Scientist: The target is an ABM domain-containing protein from Sphingomonadales, possibly a single domain of it, and the binder is a nanobody.

Target: MAFSFLSRFRIKGECEDEFLALAREMEVLAQQEPGTLHYKFFRLAEPGMFAVHESFVDQQADEAHMAYAHNRPLIARIVDCMDGAYERELLFDLEPHPKG

Starting nanobody: QVQLVESGGGLVQPGGSLRLSCAASGSNYIIYRSGWYRQAPGKQRELVAHIRASGITNYADSVKGRFTISRDNAKNTVYLQMNSLKPEDTAVYYCNELYFRPPGYGDTTGEKYDSWGQGTQVTVSS

A model of the two together, with the target as the first chain:
């Protein structure tokens, strides 16, 4: 079963253009990553709020995504754009719950 | 936790140079901002310089043009090149790293943290 989640966060107003460019770059790179099944950013209805939907073949694939040298500086820049922490919601297929 | 080790301090004559290093260790983290602070005896700790994940730098007015902050991401090390040192630069210099710890399976938040080094003494004296 895939390891999937939705993360929601606020972006500082002065950083929005930079964040949008970083998000597009991350989506392009994610298409080339083994084990990354889905990686897409969304604007939420509340101004300044965004989300990213991530799905990986397993938790190790998520860890690898975070560890790739090409991703780490982009992720750091996105985090620097964030106003505070982000909130994660795990997503499960409508079949039996994931392993664990 | 991210652990930080400063090095490169010492005694130097006015007009001299020193290069401070701060090596970060630990697992499962992403540093998104690094900085150097200093504290002279009897004074409050003050910002010297910081560098953002984007590479954008900021300096205290008292050190602009003399100090340069830089970061080597491959080595998880931040540097402070200090040139044209003056007696008023004498202080304990501390590195500070702001980092993000990715959540593990089941965690509901990704959190931002910081860590401080133990400090390295810089003394500028004739």
């Amino acid at each position: 079963m895939a390891f999937s989640f939705l993360s929601r966060f606020r972006i500082k107003g002065e950083c929005e253009d930079e964040f949008l460019a970083l998000a597009r770059e991350m989506e392009v790179l994610a298409q080339q990553e083994p084990g990354t099944l889905h990686y897409k950013f969304f604007r939420l209805a509340e101004p300044g709020m965004f989300a990213v939907h991530e799905s990986f073949v397993d938790q190790q694939a998520d860890e690898a995504h975070m560890a790739y040298a090409h991703n780490r500086p982009l992720i750091a820049r996105i985090v620097d754009c964030m106003d505070g922490a982000y909130e994660r919601e795990l997503l499960f297929d409508l079949e039996p719950h994931p392993k664990g | 936790q991210v652990q930080l080790v400063e090095s490169g301090g010492g005694l130097v004559q006015p007009g001299g140079s020193l290069r401070l290093s701060c090596a970060a260790s630990g697992s499962n983290y992403i540093i998104y901002r690094s900085g150097w602070y200093r504290q002279a005896p009897g004074k409050q700790r003050e910002l010297v310089a910081h560098i953002r994940a984007s590479g954008i730098t900021n300096y205290a007015d008292s050190v602009k043009g003399r100090f340069t902050i830089s970061r080597d991401n491959a080595k998880n090390t931040v540097y402070l090149q200090m040139n044209s040192l003056k007696p008023e630069d004498t202080a304990v210099y501390y590195c500070n790293e702001l980092y993000f710890r990715p959540p593990g399976y089941g965690d509901t938040t990704g959190e931002k943290y910081d860590s401080w080094g133990q400090g390295t003494q810089v003394t500028v004296s004739s």

What is the site like?

Colleague: It spans a helical surface and a neighbouring strand. The target's M66, I75, A76 and V79 form a hydrophobic patch beside the acidic D80, and the strand presents Y86 and R88. Numbering is sequential along each chain, with no antibody scheme. All structures and binding changes here are computed by a model, not measured.

Scientist: Each design edits the nanobody and is compared with the parent, the best so far. What does R52Q in CDR2 do?

Colleague: It scores level with the parent, so R52 stays. Arginine and glutamine both only graze the target's D80, which suggests the charge contributes little in this pose.

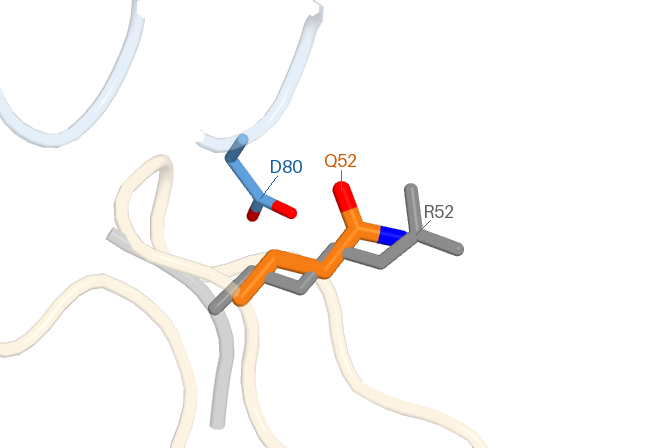
R52Q near the target's D80, with the old side chain gray, the new one orange and target residues blue. Only one of the repeated predictions is pictured each time, with dashes for its possible hydrogen bonds; the text counts only contacts that most of the models share.

Scientist: What about K112R in CDR3?

Colleague: That comes out behind in the prediction. Lysine hydrogen-bonds to the target's backbone at V79 and M82, while arginine bonds at M82 and G84. Both rest against V79 and G84. The charge is the same, so lysine's compact tip probably fits these backbone oxygens better.

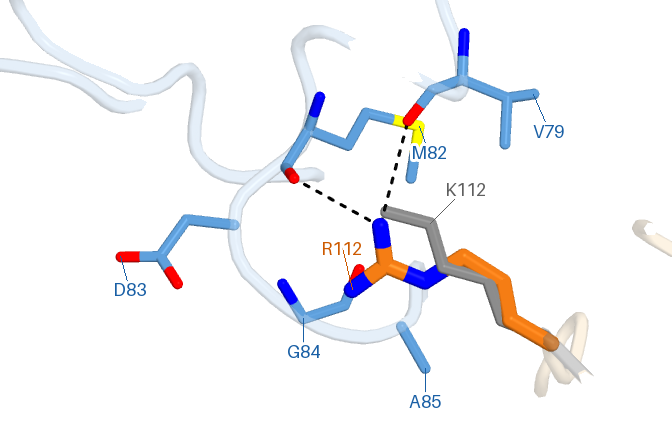
K112R with the target's V79, M82 and G84.

Scientist: And Y105S, also in CDR3?

Colleague: Predicted binding is about unchanged. The tyrosine lies against the target's F3, Q59 and L90, whereas serine just brushes Q59. Those ring contacts appear dispensable, though the parent is kept.

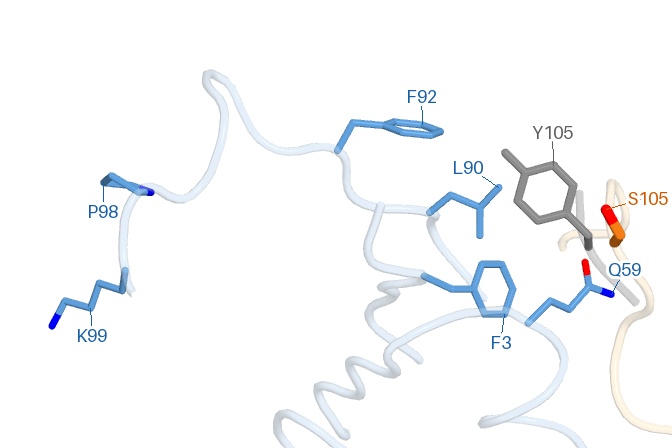
Y105S with the target's F3, Q59 and L90.

Scientist: How does K112M fare?

Colleague: It is a large predicted loss, and the model cannot place the nanobody with confidence. Methionine is about as long as lysine but cannot donate hydrogen bonds to the target's V79 and M82 backbone. Together with the arginine result, this suggests that the ammonium tip matters.

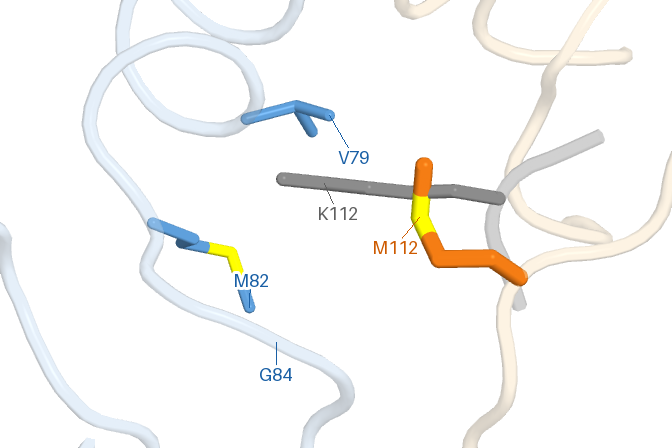
K112M with the target's V79, M82 and G84.

Scientist: What happens with Y32F in CDR1?

Colleague: The prediction hardly moves, and Y32 remains. Either ring sits against the target's A76, V79 and D80, so the hydroxyl seems to add little.

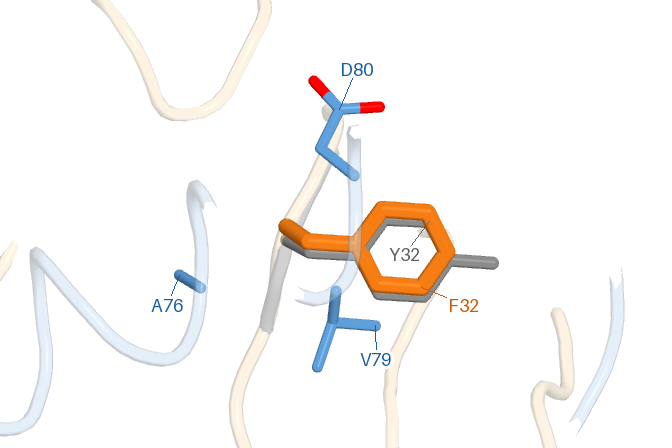
Y32F with the target's A76, V79 and D80.

Scientist: What about P103V/T109F in CDR3?

Colleague: The pair scores below the parent. Valine keeps proline's contacts with the target's Y86 and R88 and adds a backbone hydrogen bond to R88. F109 leans on the target's E87, which threonine only skims. These contacts don't explain the loss. Removing proline may loosen the loop, but either edit could be responsible.

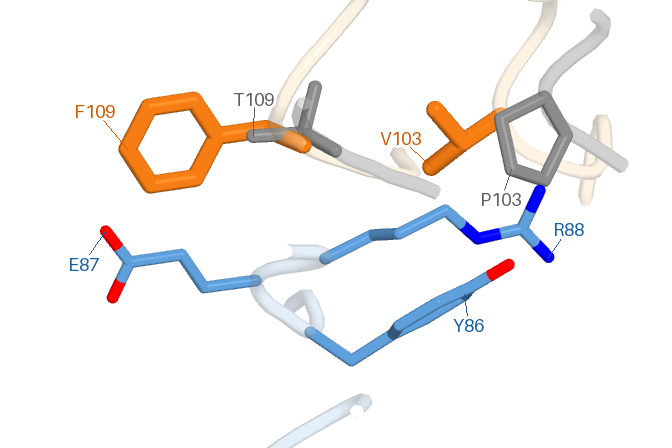
P103V/T109F with the target's Y86, E87 and R88.

Scientist: And A53T/G110D, in CDR2 and CDR3?

Colleague: That design is far less likely to bind, by the model, and has no reliable pose. In the parent, A53 nestles against the target's A76 and R77, and G110 pairs backbone to backbone with its Y86. Larger side chains could crowd either spot, or the loop may need glycine's flexibility.

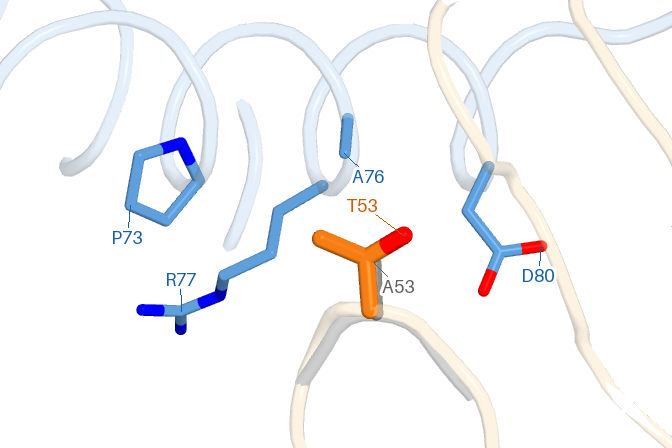
A53T laid onto the parent's pose, with the target's A76, R77 and D80.

Scientist: What does I30A/Y32K do in CDR1?

Colleague: It is predicted to diminish binding sharply, leaving the pose uncertain. The parent's I30 covers the target's M66, I75 and A76, and Y32 continues that cover over V79. A small alanine and a charged lysine plausibly leave the patch poorly covered, though their effects can't be separated.

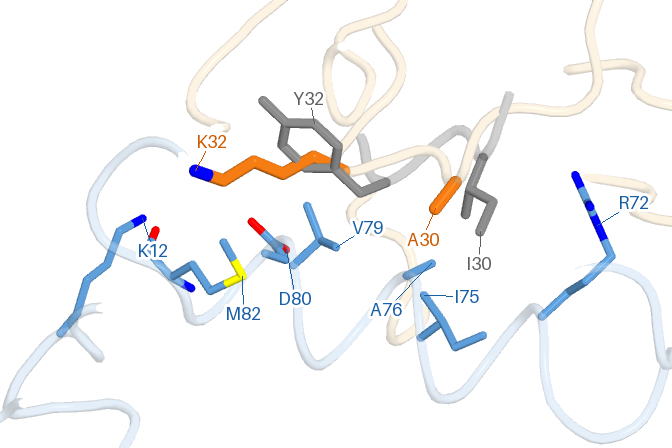
I30A/Y32K with the target's I75, A76, V79 and D80.

Scientist: How about I30Y/A53W?

Colleague: It comes out behind in the prediction. Y30 trades the hydrophobic patch for contact with the target's R72 and a hydrogen bond to the M66 backbone. W53 meets P73 and A76 instead of A76 and R77. The nanobody's R52 and F100 pick up contacts with D80 and I75, but F100 and P103 lose Y86, and Y29 loses its bond to R72. The added bulk seems to shift the nanobody away from the target's Y86.

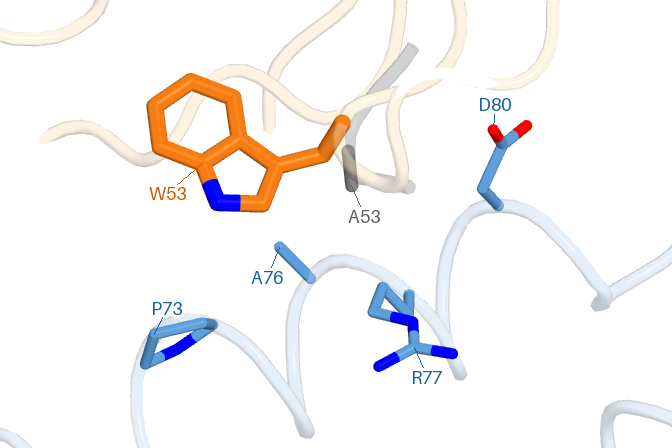
A53W with the target's P73, A76 and R77.

Scientist: And I30Q/G110S?

Colleague: That scores far below the parent, with no dependable pose. Glutamine brings a polar amide to the target's hydrophobic patch, and serine adds a side chain where glycine pairs with the target's Y86. Either could be the cause.

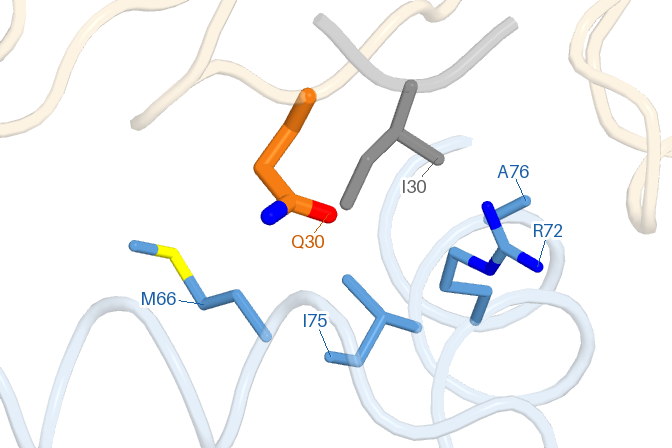
I30Q with the target's M66, I75 and A76.

Scientist: What does the combination A53T/K112R give?

Colleague: A large predicted loss, and the binding geometry is unresolved. K112R alone costs less and retains a pose, so A53T appears to add harm, at least in this pairing. Its branched side chain may fit badly against the target's A76 and R77.

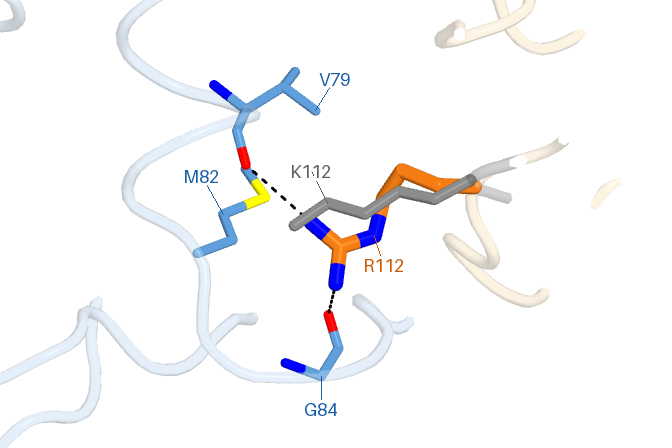
K112R with the target's V79, M82 and G84.

Scientist: What about Y32E/T108I, in CDR1 and CDR3?

Colleague: The model makes it much less likely to bind and settles on no trustworthy pose. Glutamate would replace a ring with a negative charge beside the target's D80, a plausible repulsion. T108 pairs with the target's R88 through its backbone, which isoleucine could in principle do too, but neither edit is isolated.

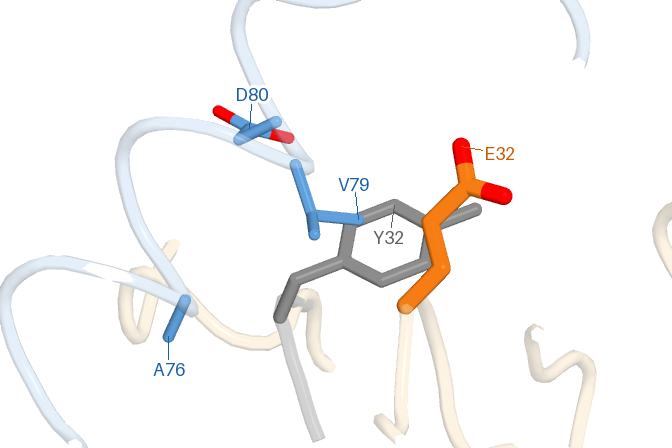
Y32E with the target's A76, V79 and D80.

Scientist: How does Y29V in CDR1 do?

Colleague: It comes out ahead in the prediction and becomes the parent. The contacts don't show why. Y29 makes a backbone hydrogen bond to the target's R72, valine only just reaches that residue, and the nanobody's K112 loses its packing against G84. Valine may simply suit the loop's shape.

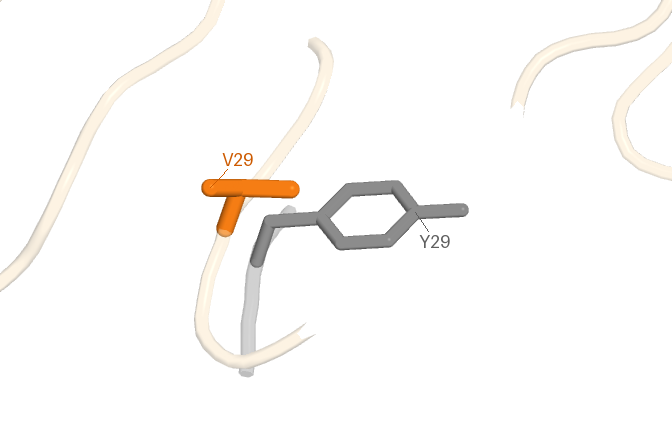
Y29V, with no target residue close enough to be drawn.

Scientist: And I56T/F100W, in CDR2 and CDR3?

Colleague: The pair is predicted to boost binding, and both edits carry forward. Position 56 has no lasting target contact with either side chain. Tryptophan lies on the target's V79, M82 and Y86, as phenylalanine does in the parent, while P103 gives up a backbone bond to R88. The larger ring may fill that hydrophobic surface better, but I56T could also contribute.

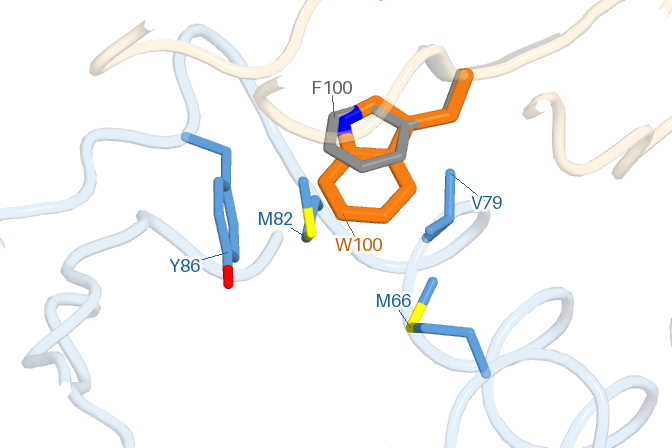
F100W with the target's M66, V79, M82 and Y86.

Scientist: What happens with Y32L/T108M?

Colleague: It falls far behind in the prediction. Leucine still touches the target's A76 and V79 but not D80, and the nanobody's R33 loses its salt bridge to D80, along with its proximity to the like-charged K12. M108 keeps the backbone pairing with the target's R88. P103 replaces G104 as another partner of R88, and I30 gains contact with R72. I suspect the lost ring and salt bridge, though methionine may share the blame.

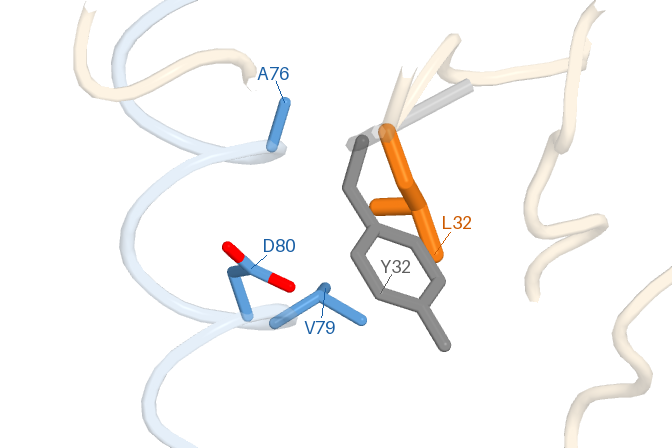
Y32L with the target's A76, V79 and D80.

Scientist: What about G104F/T108V in CDR3?

Colleague: It scores about the same as the parent, which stays. Phenylalanine gives up glycine's backbone hydrogen bond to the target's R88 and only grazes Q59 and E63. V108 preserves the backbone pairing with R88, which evidently doesn't need threonine.

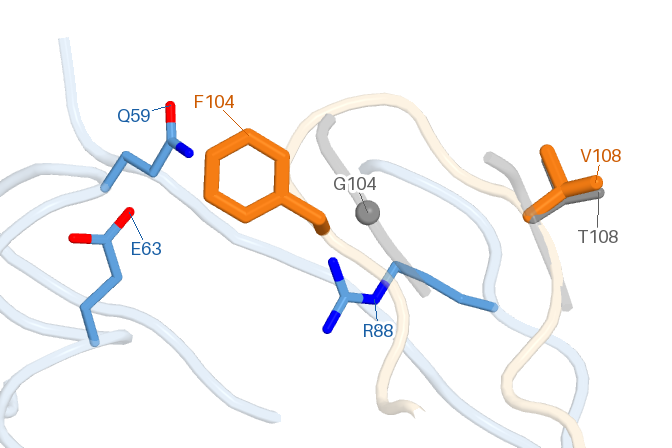
G104F/T108V with the target's Q59, E63 and R88.

Scientist: And T108N/T109E?

Colleague: There is no clear predicted gain or loss, so neither edit is kept. Asparagine also maintains the pairing with the target's R88. Glutamate puts a like charge near the target's E87, where threonine makes only glancing contact. Exposure to solvent may soften that repulsion.

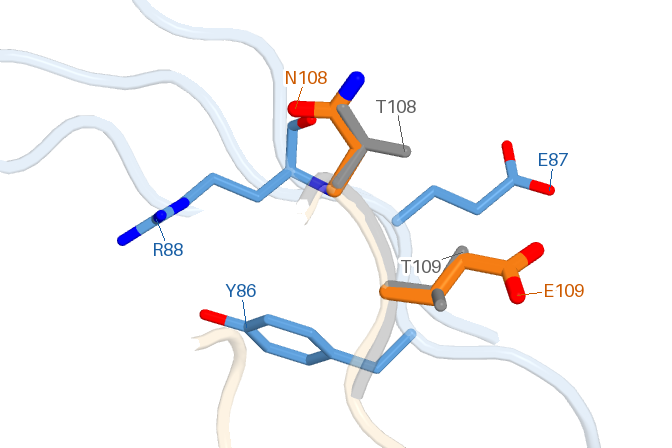
T108N/T109E with the target's Y86, E87 and R88.

Scientist: What does G104R/Y105G do?

Colleague: It scores above the parent, and both edits are kept. R104 forms a salt bridge with the target's E63. G105 gives up tyrosine's contact with Q59 but makes a backbone hydrogen bond to R88, as G104 does in the parent. The loop seems to gain a charge pair while retaining its hold on the strand, though the credit can't be divided between the edits.

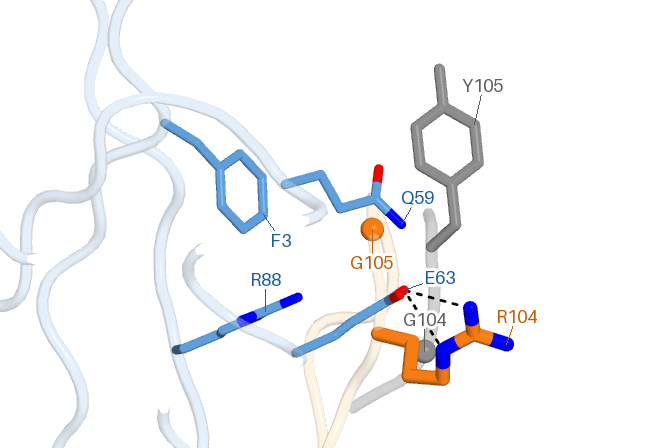
G104R/Y105G with the target's Q59, E63 and R88.

Scientist: Which design is best overall?

Colleague: That one, carrying Y29V/I56T/F100W/G104R/Y105G. It comes out far ahead of the start in the prediction, with a confidently modelled interface.

Final nanobody: QVQLVESGGGLVQPGGSLRLSCAASGSNVIIYRSGWYRQAPGKQRELVAHIRASGTTNYADSVKGRFTISRDNAKNTVYLQMNSLKPEDTAVYYCNELYWRPPRGGDTTGEKYDSWGQGTQVTVSS

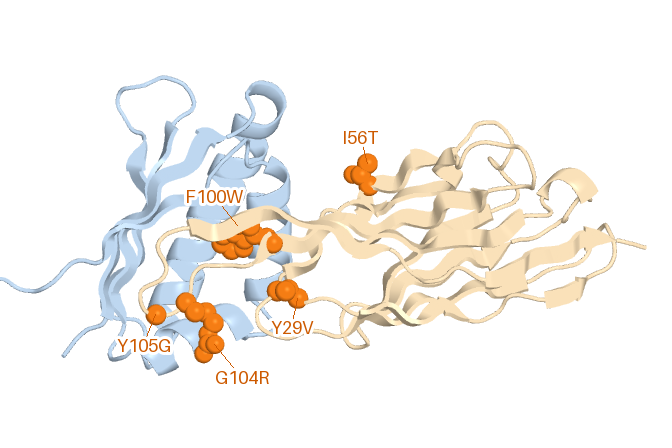
The whole final complex, with the target pale blue, the nanobody pale orange and side chains that differ from the start as orange spheres.

Scientist: So what does this target want from a binder?

Colleague: On the helical surface, the predictions favor hydrophobic cover: the nanobody's I30 on I75 and A76, an aromatic ring at 32 over A76 and V79, and a small alanine at 53 against A76 and R77. Valine is preferred to tyrosine at 29. A large ring at 100, tryptophan in the best design, spans the target's V79, M82 and Y86.

They also favor well-placed positive groups. Lysine at 112 has the clearest support, bonding to the target's V79 and M82 backbone. In the final model, the nanobody's R33 and R52 pair with D80, and R104 pairs with E63. Along the strand, the hold is largely through backbone, with G110 bonding to the target's Y86, and G105, D107 and T108 to its R88. Position 108 accepts valine or asparagine in the pairs tried.

The predictions argue against arginine or methionine at 112. With less certainty, since those edits come in pairs, they also disfavor replacing I30, losing the ring at 32, enlarging A53 or giving G110 a side chain.